The target was a ribosome-associated YjgA family protein from Gammaproteobacteria.

Target sequence: MNLTKTNLTKVPLDDSLLEAVELAQRLQKEARRRQLQYIGKLLRGIDVEPIREALDKIENKHNQQQAILQKLEILRDELIEQGDTALTDLLNDYPAADRQQLRNLIRMAQKEKAQNKPLKAYREIYQVLKDLILSD

Starting antibody Fv, numbered sequentially along each chain: VH: QVQLVQSGSEVKKPGASVKVSCKASGYTFTDYGISWVRQAPGQGLEWMGWIDAENGETKYGNNLQGRVTVTTDTSTATAYMEVRSLTSDDTAVYYCARLKLKGGGPSIDVWGQGTLVTVSS VL: DVVMTQSPLSLPVTLGQPASISCRSSQSVDLLKLLGMSNWFQQRPGQSPRRLIYKLLFLDSGVPDRFSGSGSGTTFTLKISRVEAEDVGIYYCMQTLRTPLTFGQGTKVEIK

Structure prediction before any mutation:
């Protein structure tokens, strides 16, 4: 039941089942449990295969997106470890990247790590890479 | 609304040149590039080249090297593509398309309506 | 040059049924580079191309969610979960990682 509103519209639910699911997402504790039991009753009366197929498609897209984000984390670690060598490789594929900004962040992240400080620059590099690589 | 409007169809004889215009509207012209792609009748898409409207830099495809020139006029937000020494093999629909060069790498997003160029004796 | 090879080149589909088109790159790439190589365009009869998918899996604005993209290694795939009459046309993959920019040969989707 952790679907976004957008993803929920992709699941082929009739109107009554959609209302029941949307209500369950707003409820907590015992009211939620009761609503989930009611949804189970509704599902026994229909062909659930189209619903299962839609949920599998959503999960596969999510898994691929998560693999991409993990690759970005690996790239961040390479930039911090290899410095200008990795940065030059990145700019070959993404020439719009700001070399000076990234070089400064890499130096700051190396200092944070060596001084056991909060990892502010480390997290900023990830966000810069995400915006650079995944933006249109 | 981003829009690319191309000049009308043309009929040319072999050996002539053609220049197709592409007028942009609905966005800041100098923040983007313009890419040119052609499509021969019943065939697929072939990239011809691009121009970065910010700095005038160009790149061209391999098959038309030397015969194709792309330019812009930033004062009118218009891109141009010229093909010289036309042959019947150059008969195609020629498209301009908006090219984003900043951020996540090159990206083609909006296309013009196309310009049919017919080369016949 | 990066060669993009589409399969199938002709795809007759029954209305309401799924369709799947694949595109293979001549160069082996990691997942991040595959993002730059995986663009999909639709060209309806008599119209200019329209972008459907960029960066492997992201839908362009106004594209119905029955379209989806995925991929790994050198292959990426466009799927239509339930083909509608308006989906007739030719579909092209394109890579923009390296110049010259290159397209697949096109896949003609038509209703049986």
């Amino acid at each position: 039941m952790n679907l976004t509103k957008t993803n929920l519209t992709k699941v082929p639910l009739d109107d009554s089942l959609l209302e029941a699911v949307e209500l369950a997402q707003r409820l907590q504790k015992e009211a939620r449990r009761r609503q989930l039991q009611y949804i189970g009753k509704l599902l026994r009366g229909i062909d659930v295969e189209p619903i299962r197929e839609a949920l599998d498609k959503i999960e596969n897209k999510h898994n691929q997106q998560q693999a991409i984000l993990q690759k970005l984390e690996i790239l961040r670690d390479e930039l911090i470890e290899q410095g200008d060598t990795a940065l030059t490789d990145l700019l070959n594929d993404y020439p719009a990247a700001d070399r000076q900004q990234l070089r400064n962040l890499i130096r700051m992240a190396q200092k944070e790590k060596a001084q056991n400080k909060p990892l502010k620059a480390y997290r900023e590099i990830y966000q810069v890479l995400k915006d650079l690589i995944l933006s249109d | 609304q981003v829009q690319l409007v191309q000049s009308g169809s043309e009929v040319k004889k072999p050996g002539a040149s053609v220049k197709v215009s592409c007028k942009a509207s609905g966005y800041t012209f100098t923040d983007y590039g313009i890419s040119w792609v052609r499509q021969a009748p019943g065939q697929g898409l072939e990239w011809m080249g691009w121009i970065d409207a910010e700095n005038g830099e160009t790149k061209y495809g391999n098959n038309l090297q030397g015969r194709v020139t792309v330019t812009t006029d930033t004062s009118t937000a218009t891109a141009y593509m010229e093909v010289r020494s036309l042959t019947s093999d150059d008969t195609a629909v020629y498209y301009c398309a908006r090219l984003k060069l900043k951020g996540g790498g090159p990206s083609i997003d909006v296309w013009g309506q196309g310009t049919l160029v017919t080369v016949s004796s | 040059d990066v060669v993009m090879t589409q399969s199938p080149l002709s795809l007759p589909v029954t209305l309401g049924q799924p369709a799947s088109i694949s595109c293979r790159s001549s160069q082996s790439v990691d997942l991040l580079k595959l993002l730059g190589m995986s663009n999909w365009f639709q060209q309806r009869p008599g119209q200019s191309p329209r972008r459907l998918i960029y960066k492997l899996l992201f839908l362009d604005s106004g594209v119905p969610d029955r379209f989806s993209g995925s991929g790994s290694g050198t292959t990426f795939t466009l799927k239509i979960s339930r083909v509608e009459a308006e989906d007739v046309g030719i579909y092209y993959c394109m890579q923009t990682l390296r110049t010259p920019l290159t397209f697949g040969q096109g896949t003609k989707v038509e209703i049986k």

All structures and effects on binding described here were computed rather than measured.

## Trial 1: Heavy-chain 103, light-chain 33

Heavy-chain glycine 103 was mutated to lysine, and light-chain lysine 33 to glutamine. Gly103 had only grazed target Ala96, Leu132 and Ser135, while Lys33 had formed a salt bridge with target Asp93. Once both mutations were made, the predicted interaction strengthened, and this design became the baseline.

Lys103 lay against target Leu132 and formed a salt bridge with target Asp131, while Gln33 held Asp93 through a hydrogen bond. The pair probably helped by engaging a new acidic residue without releasing the old one.

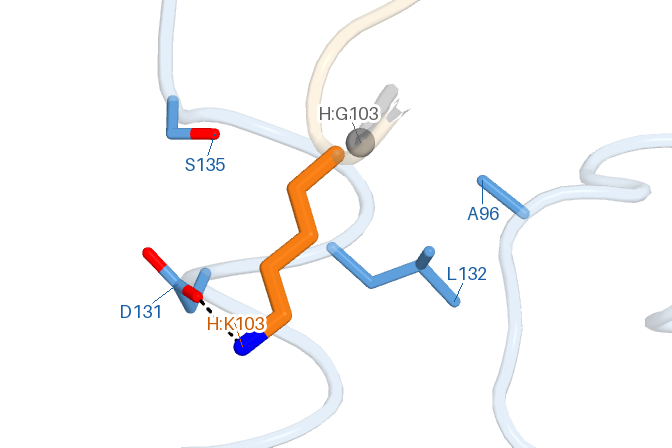
Heavy-chain glycine 103 (old, gray) to lysine (new, orange), with target Ala96, Asp131, Leu132 and Ser135 in blue. These views use one predicted model apiece and draw its polar contacts as dashes; the text follows the consensus of the predictions, so the two can differ.

## Trial 2: Heavy-chain 100 and 103, light-chain 31

This trial changed heavy-chain lysine 100 to tyrosine, heavy-chain lysine 103 to threonine and light-chain leucine 31 to tyrosine. On the target, Lys100 had held Asp136, Lys103 had engaged Asp131 and Leu132, and Leu31 had rested on Ala67, Ile68 and Lys71. The mutations were predicted to make the antibody a far weaker binder, and were dropped.

No reliable pose emerged, so lost positive charge and crowding by Tyr31 were only possible explanations.

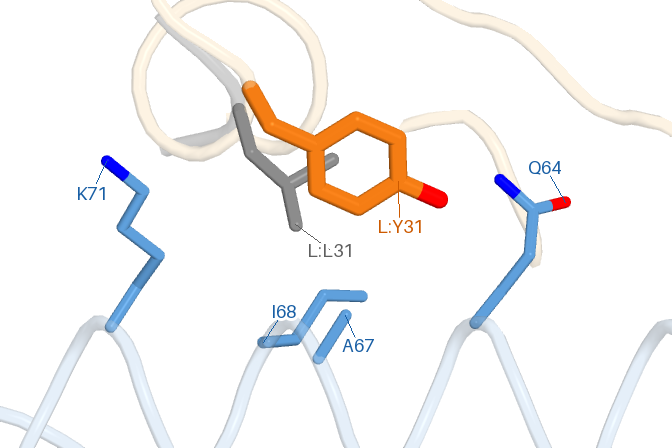
Light-chain leucine 31 to tyrosine, overlaid on the earlier pose, with target Gln64, Ala67, Ile68 and Lys71.

## Trial 3: Heavy-chain 104

Heavy-chain glycine 104, whose backbone hydrogen-bonded to that of target Leu132, was mutated to leucine. Against the baseline, the computed outcome was strongly negative for binding, so glycine stayed.

Leu104 touched target Tyr94 but lost the hydrogen bond, and neighboring Lys103 lost its packing against target Asp131 and Leu132. A bulky side chain apparently disrupted this loop's close approach.

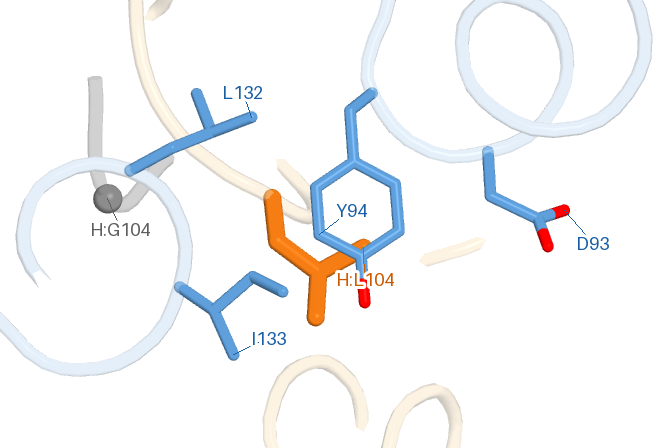
Heavy-chain glycine 104 to leucine, with the old binder overlaid on the new pose, near target Tyr94 and Leu132.

## Trial 4: Heavy-chain 105, light-chain 35 and 97

The mutations were heavy-chain glycine 105 to aspartate, light-chain leucine 35 to histidine and light-chain leucine 97 to phenylalanine. Gly105 had brushed target Tyr94, while the leucines had met target Ile68 and Asp93, respectively. With these in place, the modelled interaction was severely undermined, and the baseline stood.

The antibody could not be placed with confidence, leaving no contacts to explain the loss.

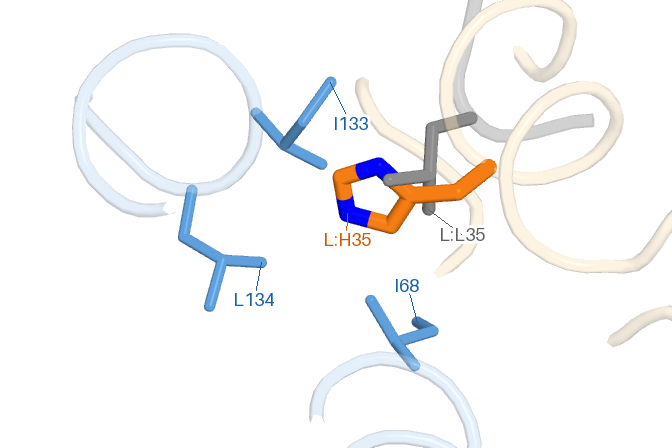
Light-chain leucine 35 to histidine, with target Ile68, Ile133 and Leu134.

## Trial 5: Heavy-chain 104, light-chain 31

Heavy-chain glycine 104 went to alanine, and light-chain leucine 31 to threonine. Gly104 had bonded to the backbone of target Leu132, and Leu31 had covered target Ala67, Ile68 and Lys71. The pair was expected to leave the antibody less potent at binding, and was set aside.

Ala104 kept the backbone bond, but Thr31 no longer reached Ala67. The shorter, more polar threonine may have covered the helix less well, though alanine could also have contributed.

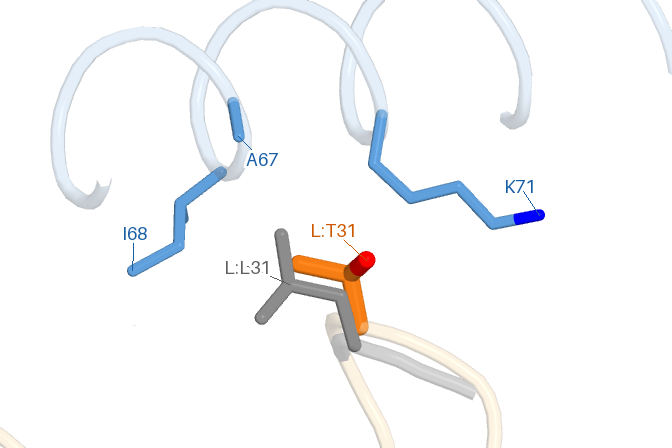
Light-chain leucine 31 to threonine, with target Ala67, Ile68 and Lys71.

## Trial 6: Light-chain 32 and 35

Light-chain leucine 32 was changed to arginine, and leucine 35 to isoleucine. Leu32 had nestled among target Lys71, Leu72 and Leu75, and Leu35 against target Ile68. Computed binding fell far below the baseline, so both leucines remained.

Arg32 formed a salt bridge with target Asp93 but left Lys71 and Leu72, while Ile35 added target Ile133 and Leu134. Heavy-chain Lys103 also lost its salt bridge. The new contacts probably could not repay the cost of putting a charge into a hydrophobic patch.

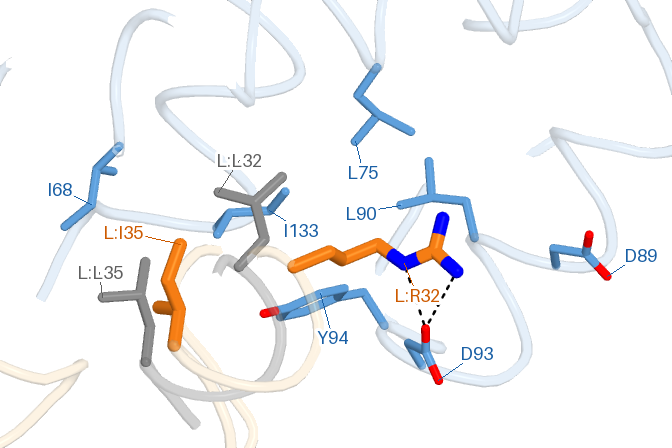
Light-chain leucine 32 to arginine and leucine 35 to isoleucine, with target residues including Ile68, Leu75, Asp93 and Tyr94.

## Trial 7: Heavy-chain 104, light-chain 55 and 98

This trial combined heavy-chain glycine 104 to histidine with light-chain lysine 55 to tyrosine and arginine 98 to tyrosine. Gly104 had bonded to target Leu132, Lys55 had leaned on target Leu134, and Arg98 had paired with target Asp93. Once these were made, the predicted interaction weakened sharply, and none was kept.

The pose was too uncertain to interpret, although trouble from bulk at position 104 would fit trial 3.

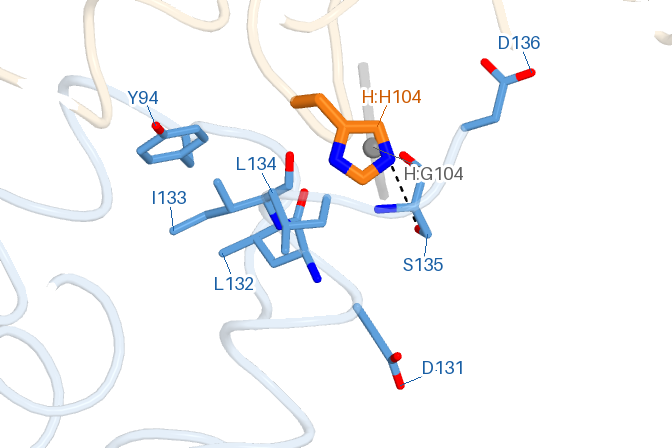
Heavy-chain glycine 104 to histidine, with target Tyr94 and Asp131 through Asp136.

## Trial 8: Light-chain 36

Light-chain glycine 36, which had no consistent contact with the target, was mutated to leucine. The prediction was a more potent binder, and it became the baseline.

Leu36 settled against target Tyr94. Other light-chain contacts appeared too: Asp30 with target Lys71, Leu32 with target Ile133, and Arg98 with the backbone of target Asn92. Leucine likely filled unused space beside the aromatic ring and helped seat its loop.

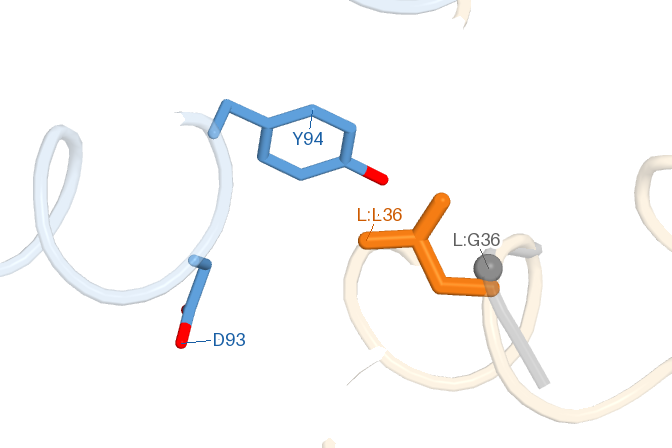
Light-chain glycine 36 to leucine, with target Asp93 and Tyr94.

## Trial 9: Heavy-chain 100, light-chain 58

Heavy-chain lysine 100 went to arginine, and light-chain phenylalanine 58 to threonine. Lys100 had hydrogen-bonded to the backbone of target Asp136, while Phe58 had only skimmed target Gln65. The computed outcome was essentially flat for binding, and the baseline was unchanged.

Arg100 reproduced the lysine's contacts, and Thr58 made no lasting ones. One long, positive side chain seemingly stood in for another, while the ring had little to lose.

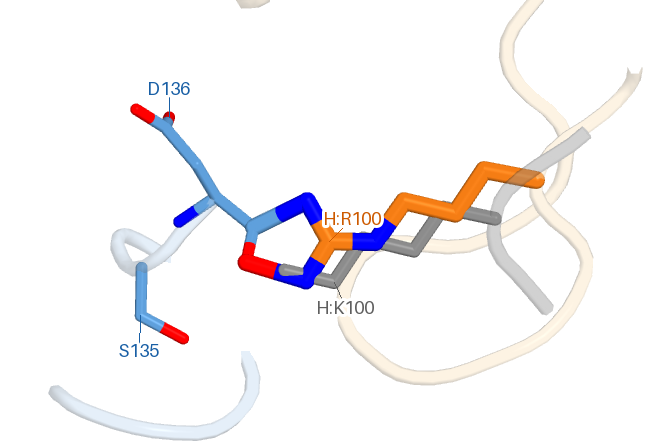
Heavy-chain lysine 100 to arginine, with target Ser135 and Asp136.

## Trial 10: Heavy-chain 100, light-chain 55 and 57

Heavy-chain lysine 100 to serine came with light-chain lysine 55 to arginine and leucine 57 to aspartate. On the target, Lys100 had held Asp136, Lys55 had met Leu134 and Ser135, and Leu57 had lain along Lys61, Gln64 and Gln65. With all three made, the predicted interaction was greatly undermined, and they were discarded.

The antibody adopted a different pose, with Arg55 on target Val48, Asp57 on target Gln37 and Ser100 disengaged. Changing several anchors together may have destabilized the original arrangement.

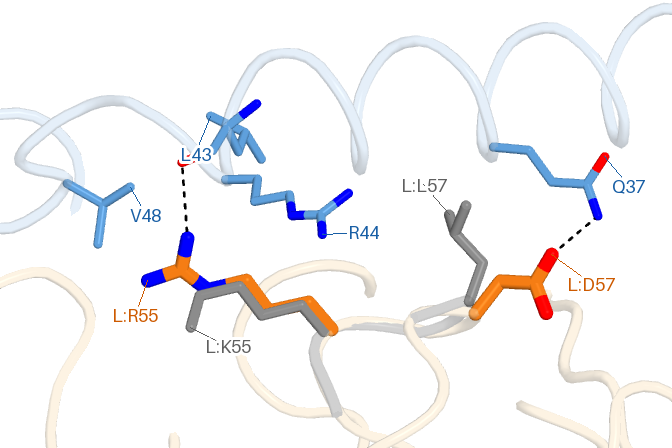
Light-chain leucine 57 to aspartate and lysine 55 to arginine, with the old binder overlaid on the new pose, near target Gln37 and Val48.

## Trial 11: Heavy-chain 101, light-chain 36

Heavy-chain leucine 101 was mutated to isoleucine, and light-chain leucine 36 to proline. Leu101 had grazed target Ala96, and Leu36 had pressed against target Tyr94. The modelled antibody was much less potent at binding, so the baseline held.

Neither new residue kept a stable contact, and light-chain Leu31 moved from target Ala67 and Ile68 to Tyr94. Proline's constrained backbone may have reshaped the light-chain loop.

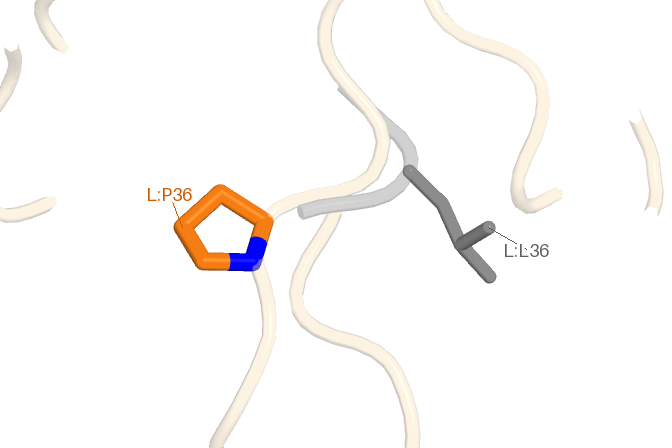
Light-chain leucine 36 to proline, with the old binder overlaid on the new pose and no target residue near enough to draw.

## Trial 12: Light-chain 37, 57 and 59

The light-chain mutations were methionine 37 to isoleucine, leucine 57 to phenylalanine and leucine 59 to glutamine. Only Leu57 had steadily touched the target, at Lys61, Gln64 and Gln65. The computed outcome was positive for binding, and all three entered the baseline.

Phe57 kept those contacts and added target Ile68, Gln59 brushed target Lys57, and Ile37 stayed unengaged. In the light-chain framework, the Phe67 backbone hydrogen-bonded to target Lys57, and Arg82 formed a salt bridge with target Glu53. Broader coverage of the helix plausibly helped, but no single mutation could be credited.

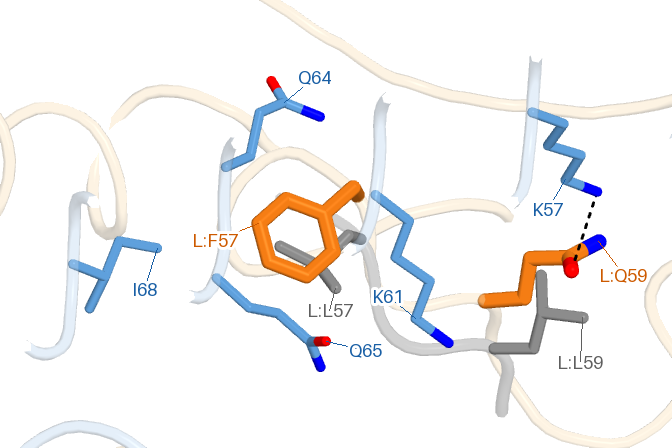
Light-chain leucine 57 to phenylalanine and leucine 59 to glutamine, with target Lys57, Lys61, Gln64, Gln65 and Ile68.

## Trial 13: Heavy-chain 103, light-chain 36

Heavy-chain lysine 103 went to leucine, and light-chain leucine 36 to valine. Lys103 had paired with target Asp131, and Leu36 had sat on target Tyr94. Once both were swapped, the predicted interaction was much weaker, and neither mutation was retained.

Leu103 touched target Asp131 and Leu132 but could not form a salt bridge, while Val36 still reached Tyr94. The missing charge was a likely cause, though the shorter valine may have shared the blame.

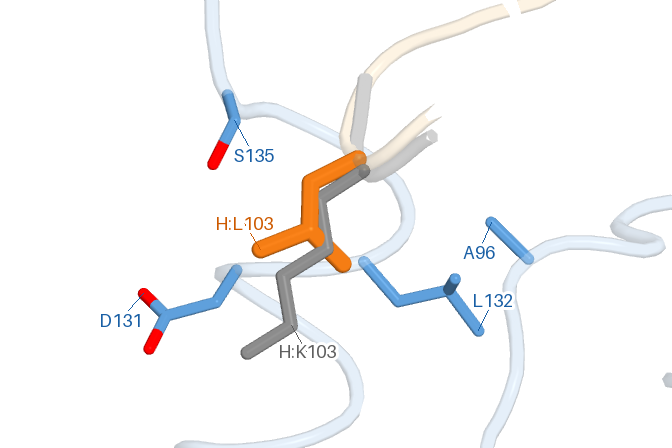
Heavy-chain lysine 103 to leucine, with target Ala96, Asp131, Leu132 and Ser135.

## Trial 14: Heavy-chain 107

Heavy-chain serine 107 was mutated to glycine. It had lost its hydrogen bond to target Asp136 in trial 1 and had no regular partner on the target. The variant was predicted to bind about as well as the baseline, which was kept.

Gly107 was equally unengaged, suggesting that the serine hydroxyl contributed little.

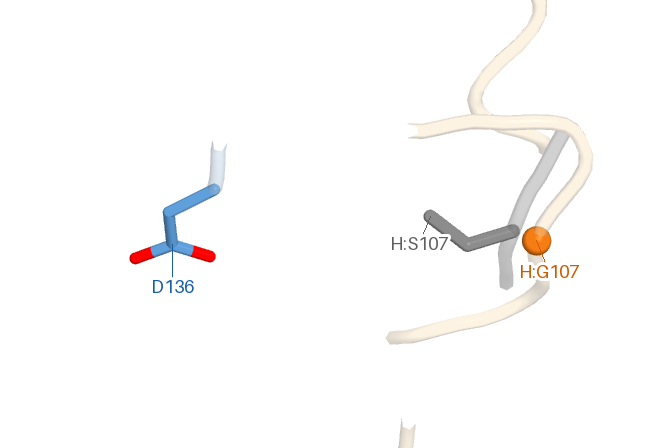
Heavy-chain serine 107 to glycine, with target Asp136.

## What this target wants

The best design came from trial 12 and included the mutations from trials 1 and 8. Its predicted binding was far better than the starting antibody's, with moderate confidence in the modelled interface.

Final design: VH: QVQLVQSGSEVKKPGASVKVSCKASGYTFTDYGISWVRQAPGQGLEWMGWIDAENGETKYGNNLQGRVTVTTDTSTATAYMEVRSLTSDDTAVYYCARLKLKKGGPSIDVWGQGTLVTVSS VL: DVVMTQSPLSLPVTLGQPASISCRSSQSVDLLQLLLISNWFQQRPGQSPRRLIYKLFFQDSGVPDRFSGSGSGTTFTLKISRVEAEDVGIYYCMQTLRTPLTFGQGTKVEIK

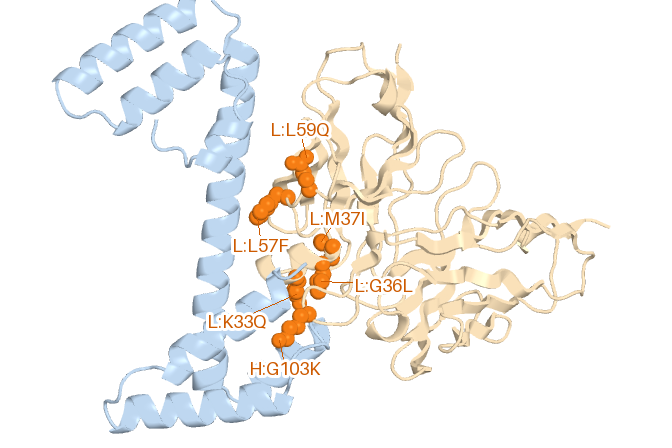
The final complex, with the target pale blue, the binder pale orange and side chains that differ from the start as orange spheres.

The predictions favored a hydrophobic light-chain surface: Leu31, Leu32, Leu35 and Phe57 along the target's helical stretch from Lys61 to Leu75, and Leu36 against target Tyr94. Around it, they favored positive or polar partners for the target's acidic residues: heavy-chain Lys103 for Asp131, heavy-chain lysine or arginine at 100 and light-chain Arg51 for Asp136, light-chain Gln33 and Arg98 for Asp93, and light-chain Arg82 for Glu53. At heavy-chain 104 they favored glycine, its backbone bonded to that of target Leu132.

The clearest thing to avoid was bulk at heavy-chain 104. Less directly, combined mutations argued against removing the positive charge at heavy-chain 100 or 103, putting polar or charged residues into the light-chain hydrophobic surface, and replacing light-chain Leu36 with proline or valine.